A binding site built mostly from beta strands poses a mixed chemical problem. On this one, greasy valine and isoleucine side chains lie among acids and small polar groups, with loops at the margins. An antibody has to cover the nonpolar patches while giving any polar group it buries a partner to replace the water it loses.

The target is a GH32 C-terminal domain-containing protein from Duncaniella, possibly just one domain of it: MKSVSKTSLGSKARTYSIPELCEIDMEISPKKAESVEIELSNAAGEKVVMIYDAKSDSLSFDRCKSGIVDFSQDFPAVTVSPAYTDGDKVGLRIFIDRSSIEVFGKDGRFAMTNLVFPNSPYSRLSVRATGGSARLSDLKIYSITVE

The starting binder is an antibody Fv, with heavy-chain and light-chain variable domains: VH: QVQLQESGPGLVKPSETLSLTCTVSGGSSSSGLYSWGWIRQPPGKGLEWIGSILRSESTFYNPSLKSRVTISVDTSKNQFSLKMNSMTAADTAVYYCARFGGIPKDPGPSRLRWYADYWGQGTLVTVSS VL: QSALTQPPSVSGAPGQRVAISCTGSSANIGAGNLVHWYQQLPRTAPKLLIYGNNKRPSGVPDRFSGSQSGTSASLVITGLQPEDEADYFCQSYDSSLGAWVFGTGTKVTVL

Co-folded model of the target and the binder:
Amino acid sequence: MKSVSKTSLGSKARTYSIPELCEIDMEISPKKAESVEIELSNAAGEKVVMIYDAKSDSLSFDRCKSGIVDFSQDFPAVTVSPAYTDGDKVGLRIFIDRSSIEVFGKDGRFAMTNLVFPNSPYSRLSVRATGGSARLSDLKIYSITVE
Amino acid sequence: QVQLQESGPGLVKPSETLSLTCTVSGGSSSSGLYSWGWIRQPPGKGLEWIGSILRSESTFYNPSLKSRVTISVDTSKNQFSLKMNSMTAADTAVYYCARFGGIPKDPGPSRLRWYADYWGQGTLVTVSS
Amino acid sequence: QSALTQPPSVSGAPGQRVAISCTGSSANIGAGNLVHWYQQLPRTAPKLLIYGNNKRPSGVPDRFSGSQSGTSASLVITGLQPEDEADYFCQSYDSSLGAWVFGTGTKVTVL
């Protein structure tokens, strides 16, 4: 388990290493930011980009550069869900498996499930804010062990 | 109010590369809810979508043009651009930059629902020797 | 051969009703893909007029309406006014082409 104290978010990304199989538990206070970007990536440059939009309280999930995406015209896609806040915070639980990423609101009010086919495991989490500062008020990274 | 402004040369020689830039004002190119792209209109003719780019830098191109088109975004300058190689007389057109909206409230691929809600003024590009 | 076909022109007197068809196929409108409409006044850029088959953006008068049925869509202008003289384009996504496609365009003339 990796835990991070409250951290200010600006245009410069905060970057953390992540295990291949993990749960990422985070809380974000958007404050004055227009958006908060959450990126999962690997050394080959394959990535998943999630963006919380503070004006609409929505989360977009962009898998267009996530790995192998060219087997169907509809697979490289952006999906969007409402991302309900609890007071001034949005809480996310992100589960990373070999071929899927699942995102849940901590309050249980939304979920997103996306298949992904990266050529190598995602190993990096990056978080940044755009259009103003935000706060990463809690971040915990749990390794998932498969026997 | 979002405004889009094209800039670049109005004349391009055959076989050379067109390079256009679109500057976004009154809004941000960093949102995950929009894509940004280019549409062209030959004089007296209809509209043709060229391609679009997301904040993630993921691109979608018209397959008929894909081999010679590159679209990029620079969020620090609030700009996105078009490069089109191997220009011919058939490429003479007014080129528009646009913002594409249509992100649904319910889950699903958003690009199936995209529409151009803001357009630049357009810039005429003539391909002539 | 265009994926979305529109009549080249329609005309009407002030106050009258005109309708513009947009004929598609099972690969676009018939696949359930949404239809959007744009108005292009002379020597100007297109402007979004109708989105999501039948929704009007803020500032578009309610005399403009859109509908979709089967593989076709329609834009209706009621109470036609001189400033409605423009070119009108429909637009949808075509799944077989993998591209956003625009209709062939319709010139509306106000008599």

Residues are numbered sequentially along each chain, not by an antibody numbering scheme. Every structure and outcome here comes from computation, and none from a measurement at the bench. Each variant is compared with the parent, meaning the best design up to that point.

Q: What does heavy-chain L54F do in CDR-H2?

A: It is predicted to bind far better, and it becomes the parent. Leu54 lies against the target's Cys64 and Val78, whereas Phe54 keeps only Val78. New contacts appear around it: heavy-chain Ser58 hydrogen-bonds to target Asp62, heavy-chain Leu33 meets target Ser58, and heavy-chain Ile103 meets target Ser56. The broad, rigid ring may seat the loops more snugly on the strands, so that the benefit shows up in its neighbors.

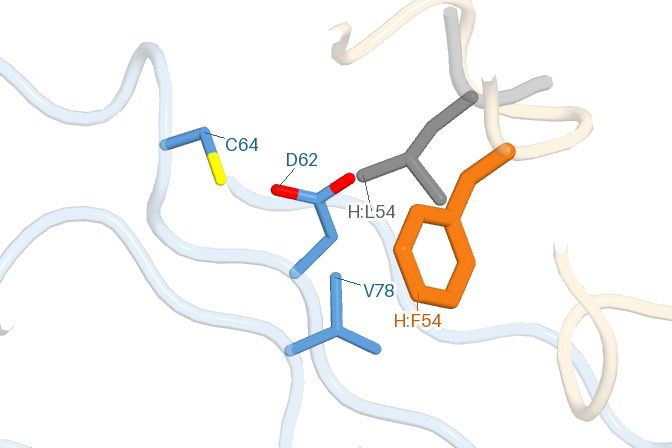
Heavy-chain L54F, with the old side chain in gray, the new one in orange, and target residues Asp62, Cys64 and Val78 in blue. Only one of the repeated predictions is pictured each time, with dashes for its possible hydrogen bonds; only those that persist from model to model count as bonds in the text.

Q: How does heavy-chain F54M compare at the same position?

A: This variant scores far below the parent. Met54 still touches target Val78, and heavy-chain Ser110 picks up target Val80, but heavy-chain Ser56 loses its packing against target Val49 and Asp62. Since leucine and methionine both trail phenylalanine, being hydrophobic seems insufficient here, and the ring's shape probably matters.

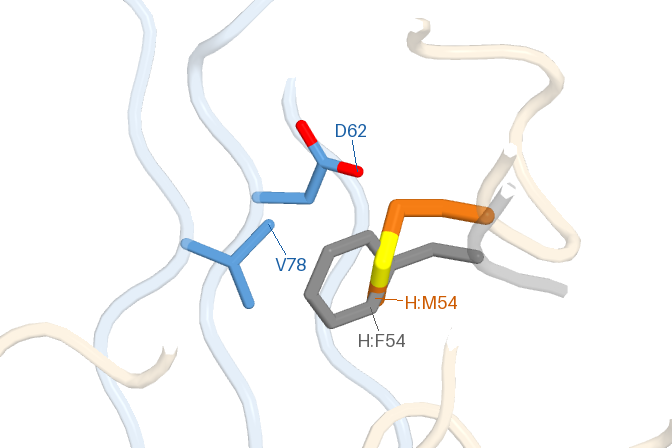
Heavy-chain F54M beside target Asp62 and Val78.

Q: What happens with heavy-chain P109G in CDR-H3?

A: Predicted binding drops sharply. Pro109 only grazes the target's Val78 and Thr79, and Gly109 only grazes Val80. The losses fall elsewhere in the loop: heavy-chain Gly108 gives up a backbone-to-backbone hydrogen bond with target Val80, while heavy-chain Pro107 and Ile103 leave target Ser81 and Ser56, respectively. Proline restricts a backbone and glycine frees it, so Pro109 likely holds the loop in a useful shape.

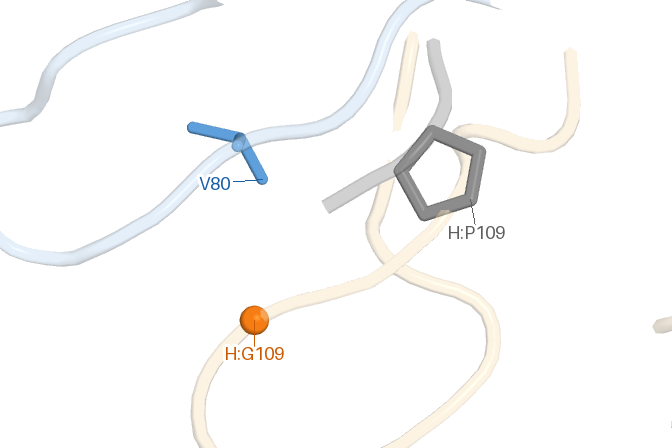
Heavy-chain P109G near target Val80, with the old binder laid onto the new pose.

Q: What about heavy-chain F60N/P107T, with edits in both CDR-H2 and CDR-H3?

A: The pair makes a much poorer predicted binder. In the parent, Phe60 rests on target Cys64 and Pro107 on target Ser81. The variant cannot be placed on the target with confidence, so its contacts are unknown. Both edits exchange a nonpolar ring for a polar side chain, and either or both could be responsible.

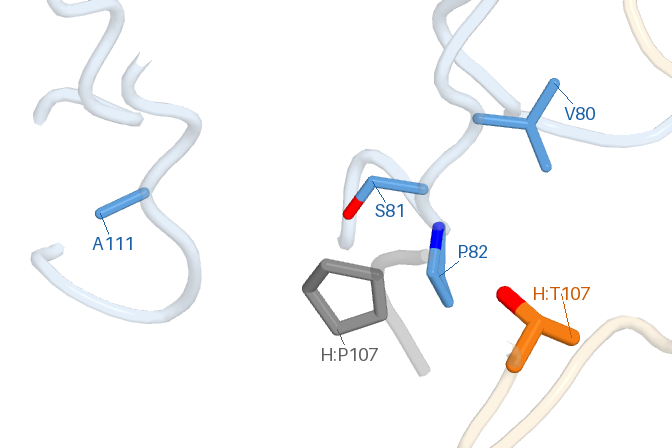
Heavy-chain P107T near target Val80, Ser81, Pro82 and Ala111, with the variant laid onto the parent's pose.

Q: What is the effect of heavy-chain S58A in CDR-H2?

A: It is predicted to diminish binding greatly. Heavy-chain Ser58 hydrogen-bonds to target Asp62 and nestles against target Cys64, while the alanine variant has no reliable bound structure. The edit removes only a hydroxyl, which suggests that this hydrogen bond is important. A partly covered carboxylate is costly unless something donates to it.

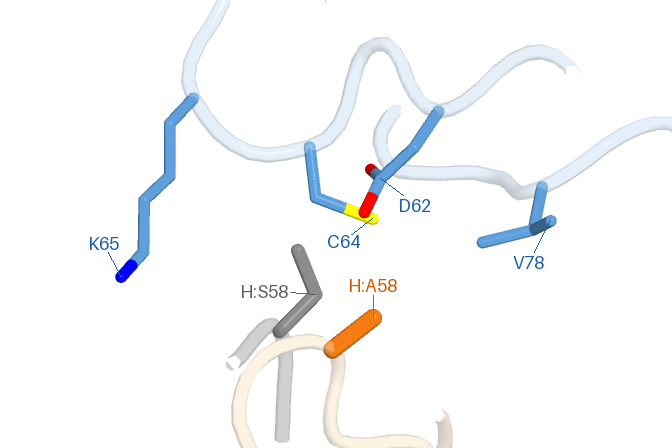
Heavy-chain S58A with target Asp62, Cys64, Lys65 and Val78.

Q: How does heavy-chain S31N fare in CDR-H1?

A: The variant is expected to be a much weaker binder. Ser31 sits against target Asp53, and so does Asn31, so the contacts do not explain the difference. The larger amide may fit this spot less comfortably, but that is a guess.

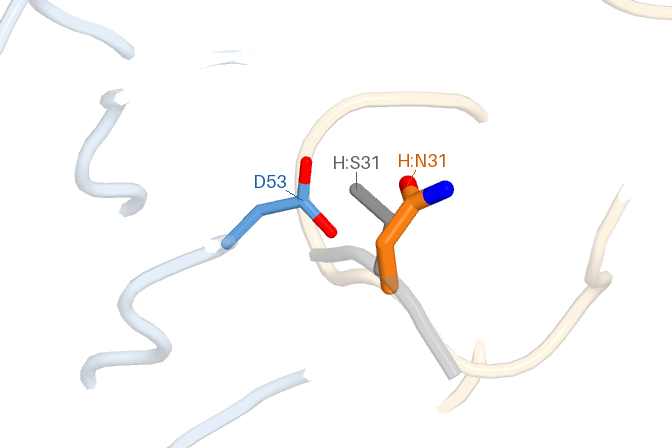
Heavy-chain S31N next to target Asp53.

Q: What comes of heavy-chain R113I in CDR-H3?

A: It scores below the parent. Arg113 leans on target Val80, whereas Ile113 makes no lasting contact. The loop does find new interactions, with heavy-chain Pro109 meeting target Ser81 and Met112, and heavy-chain Ser110 forming a backbone hydrogen bond with Val80. However, heavy-chain Leu33, Ser56 and Ile103 all lose packing. Arginine's long stem can act as a hydrophobic surface, and the shorter isoleucine may lack the reach.

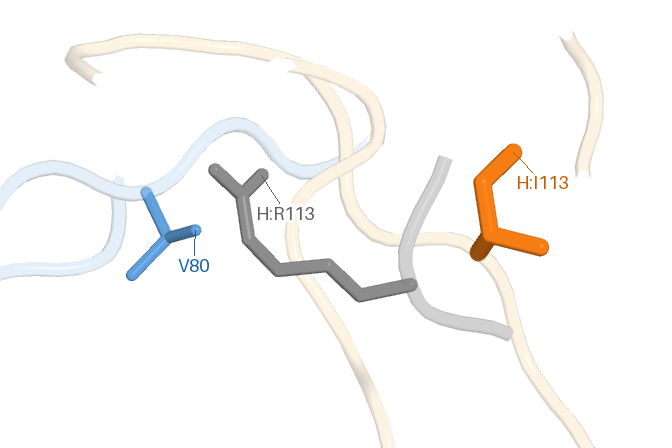
Heavy-chain R113I and target Val80.

Q: And heavy-chain G102I, earlier in that loop?

A: This edit is predicted to boost binding, and it is carried forward alongside L54F. Gly102 has no persistent contact with the target, but Ile102 settles against its Val80. Heavy-chain Ile103 lets go of target Ser56, apparently an affordable loss. The likely gain is the burial of valine's nonpolar surface by a side chain of the same character.

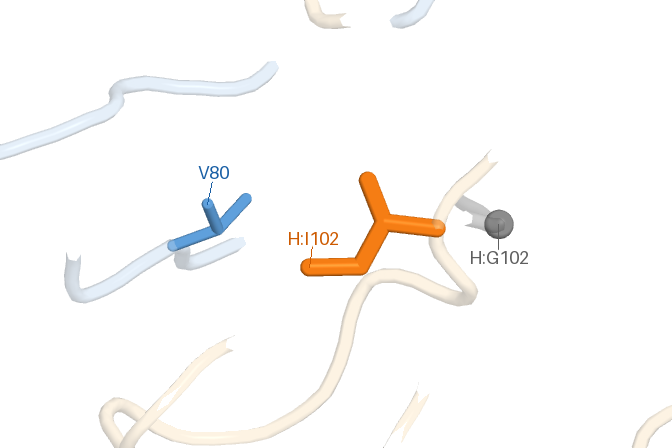
Heavy-chain G102I beside target Val80.

Q: What does heavy-chain F54L/F60Y do to this parent?

A: It is predicted to bind far worse, and no trustworthy pose emerges. In the parent, both phenylalanines press on target Val78, with Phe54 also touching target Ser60 and Phe60 touching target Cys64. Returning to Leu54 undoes an earlier gain, while Tyr60 brings a hydroxyl to a largely nonpolar patch. This variant cannot separate the two effects.

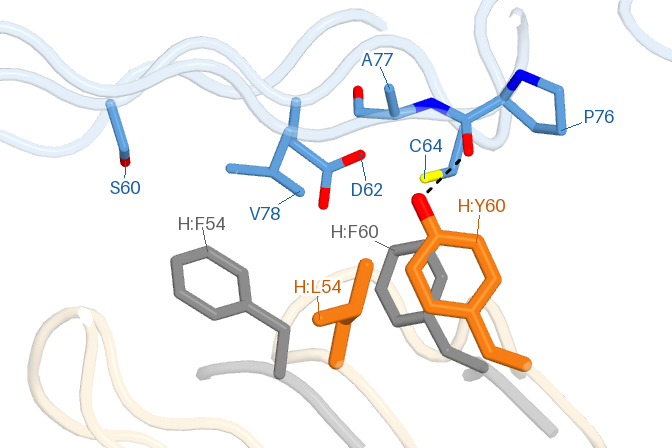
Heavy-chain F54L/F60Y with target Ser60, Asp62, Cys64, Pro76, Ala77 and Val78.

Q: How does heavy-chain F54M/S110F turn out?

A: It lands far below the parent, again without a dependable pose. The parent's Phe54 covers target Ser60 and Val78, while its Ser110, in CDR-H3, tucks against Val78 and hydrogen-bonds to that residue's backbone through both main chain and side chain. Phenylalanine has no hydroxyl to offer and may be too bulky there. Still, F54M was already costly alone, so the effect of S110F remains uncertain.

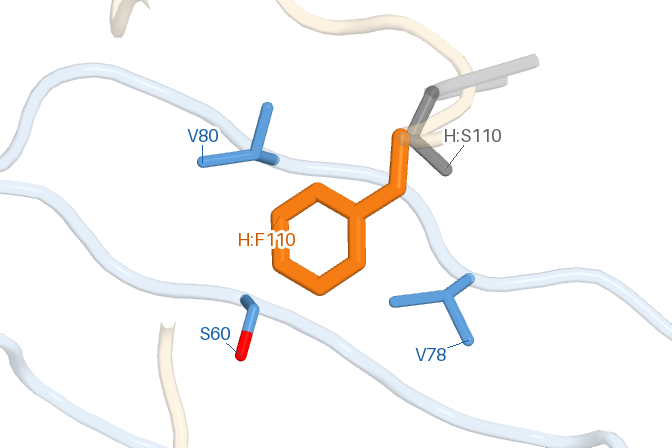
Heavy-chain S110F near target Ser60, Val78 and Val80.

Q: What happens when heavy-chain F60A is made alone?

A: The result is a far poorer predicted binder. Phe60 spans target Cys64 and Val78, and with alanine in its place the complex can no longer be modelled confidently. A methyl group presumably covers too little of that patch. With no second edit involved, this shows that position 60 matters in its own right.

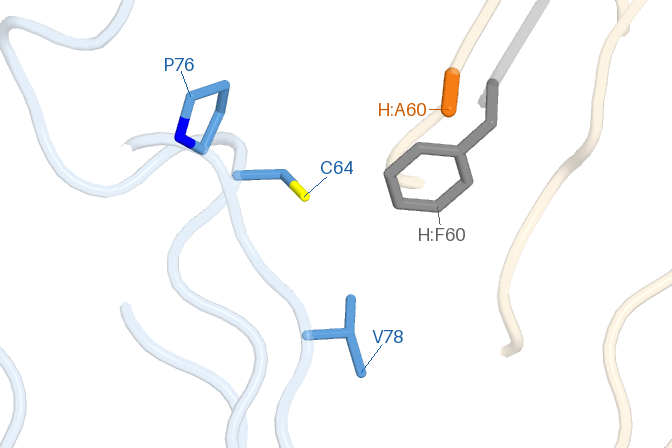
Heavy-chain F60A with target Cys64, Pro76 and Val78.

Q: What about heavy-chain S56T/L112N, in CDR-H2 and CDR-H3?

A: This variant is expected to be a stronger binder, and both edits pass into the new parent. Thr56 keeps serine's hydrogen bond and packing with target Asp62 and adds contact with target Val49, as suits a side chain bearing both a hydroxyl and a methyl. Neither Leu112 nor Asn112 touches the target steadily. Elsewhere, heavy-chain Phe60 reaches target Ala77, and heavy-chain Lys105 forms a backbone-to-backbone hydrogen bond with target Val80. Threonine offers the more visible explanation, but Asn112 could be reshaping CDR-H3, so the credit belongs to the pair.

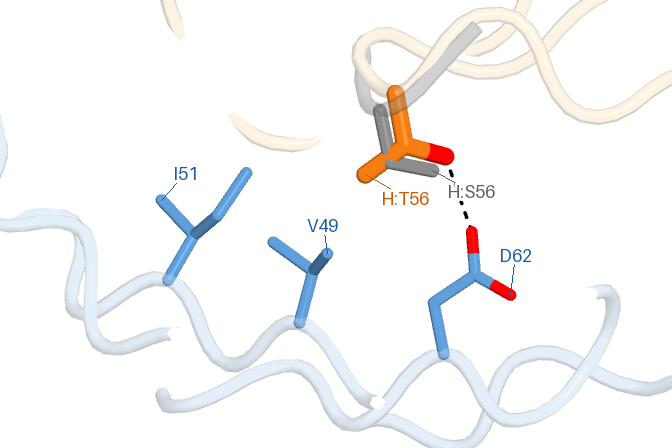
Heavy-chain S56T with target Val49, Ile51 and Asp62.

Q: How does heavy-chain R55S/F60Y, both in CDR-H2, compare?

A: Together they are predicted to diminish binding substantially. Arg55 hydrogen-bonds to target Ser35 and lies along target Ile51, which Ser55 scarcely reaches. Tyr60 keeps target Ala77 and hydrogen-bonds to the backbone of Val78, but loses Phe60's packing on Cys64 and Val78.

CDR-H1 contacts change too. Heavy-chain Ser31 switches its hydrogen bond from target Glu34 to Asp53, heavy-chain Ser28 takes up Glu34, and heavy-chain Leu33 loses target Ile51 and Ser58. The new polar contacts seem not to repay the lost packing, though neither edit can be blamed alone.

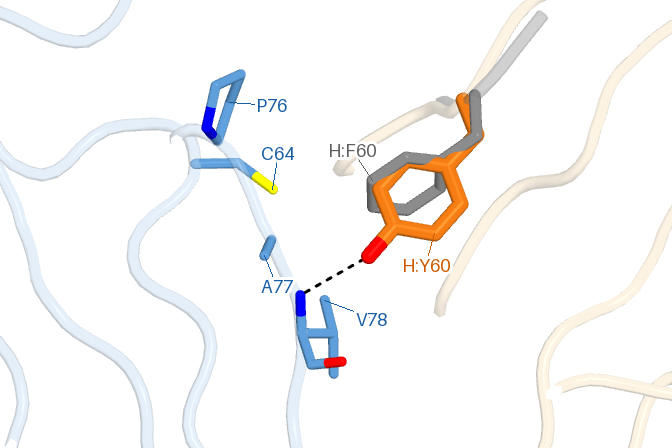
Heavy-chain F60Y with target Cys64, Pro76, Ala77 and Val78.

Q: What does light-chain L97Y do in CDR-L3?

A: It scores about level with the parent and is not kept. Leucine and tyrosine both just brush target Gln73. The position appears too peripheral for this swap to matter.

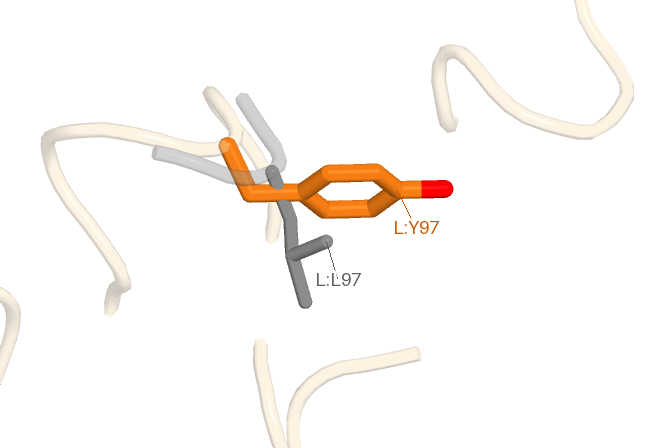
Light-chain L97Y, with no target residue near enough to be drawn.

Q: What is the result of heavy-chain L33F in CDR-H1?

A: The variant is predicted to bind worse. Leu33 fits against the target's Ile51, Asp53, Ser58 and Ser60, and Phe33 retains these while extending to Leu59 and Val80. Heavy-chain Gly32 gains a backbone hydrogen bond to target Asp53, and heavy-chain Arg55 gains a salt bridge to it. Heavy-chain Ser31 meets target Lys55 but loses its hydrogen bond to Glu34. These mostly added contacts do not readily explain the decline. Perhaps the ring crowds a space that leucine already fills.

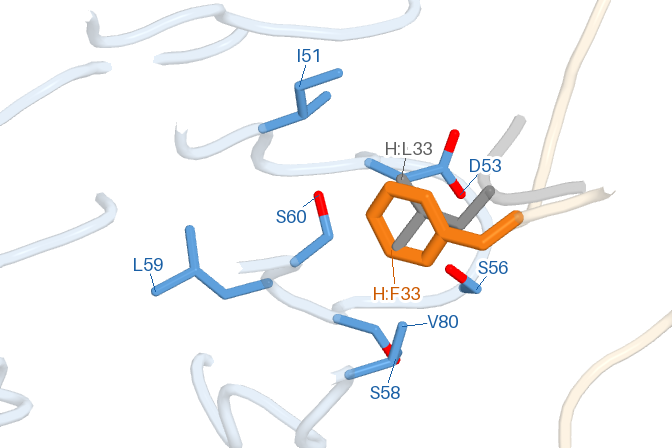
Heavy-chain L33F among target Ile51, Asp53, Ser56, Ser58, Leu59, Ser60 and Val80.

Q: What happens when heavy-chain K105D reverses a charge in CDR-H3?

A: Predicted binding is essentially unchanged, and the parent stays. Lys105 and Asp105 make the same backbone-to-backbone hydrogen bond with target Val80. The interaction uses no side-chain atoms, which probably explains why either charge is tolerated.

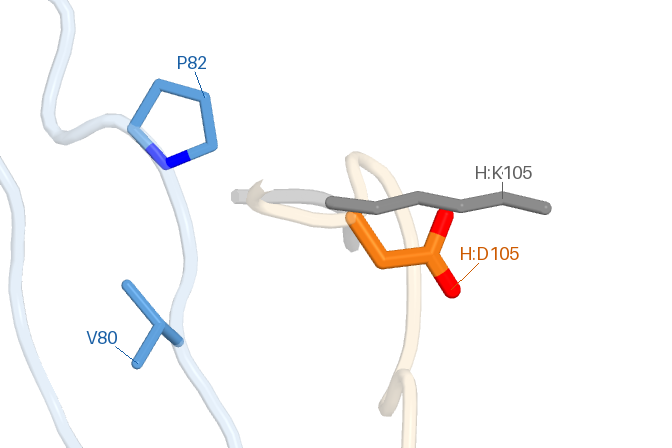
Heavy-chain K105D near target Val80 and Pro82.

The best design overall carries heavy-chain L54F/S56T/G102I/L112N. It is predicted to bind far better than the starting antibody, and its interface is modelled with confidence.

Its sequence is: VH: QVQLQESGPGLVKPSETLSLTCTVSGGSSSSGLYSWGWIRQPPGKGLEWIGSIFRTESTFYNPSLKSRVTISVDTSKNQFSLKMNSMTAADTAVYYCARFGIIPKDPGPSRNRWYADYWGQGTLVTVSS VL: QSALTQPPSVSGAPGQRVAISCTGSSANIGAGNLVHWYQQLPRTAPKLLIYGNNKRPSGVPDRFSGSQSGTSASLVITGLQPEDEADYFCQSYDSSLGAWVFGTGTKVTVL

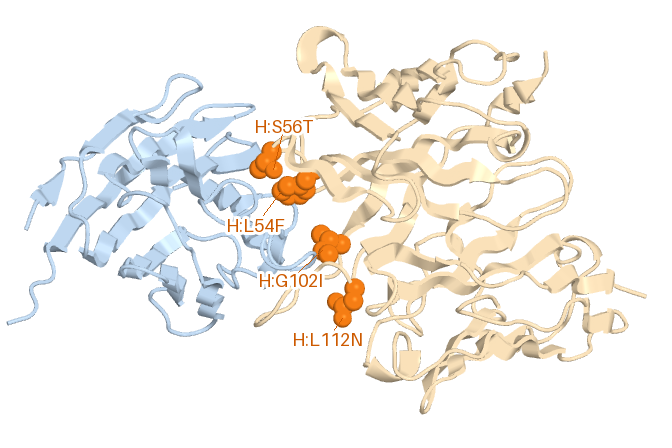
The final complex, with the target in pale blue, the binder in pale orange, and side chains that differ from the start as orange spheres.

So what does this target want? The predictions favor close nonpolar cover for its Val78 and Val80. Heavy-chain Phe54 and Phe60 share Val78, with Phe60 also covering Cys64 and Ala77, while heavy-chain Ile102 and Pro104 meet Val80. Target Ile51 is covered by heavy-chain Leu33 and the long side chain of Arg55.

For the acids, the favored design uses mainly small hydroxyl side chains: heavy-chain Thr56 and Ser58 at target Asp62, and heavy-chain Ser31 at target Glu34. Heavy-chain Arg111 and light-chain Tyr93 engage target Asp74, though neither was varied. CDR-H3 also hydrogen-bonds to the target's backbone at Val80 and Ala111, and Pro109 probably helps shape the loop for this.

In the heavy chain, the predictions argue against replacing either phenylalanine, removing the Ser58 hydroxyl, loosening position 109 with glycine, shortening Arg113 to isoleucine, or enlarging Ser31 to asparagine or Leu33 to phenylalanine. Heavy-chain position 105 and light-chain position 97 look more forgiving. Extra contacts alone do not earn a better prediction here, so a new side chain is best judged by how well it fits and what it does to its neighbors.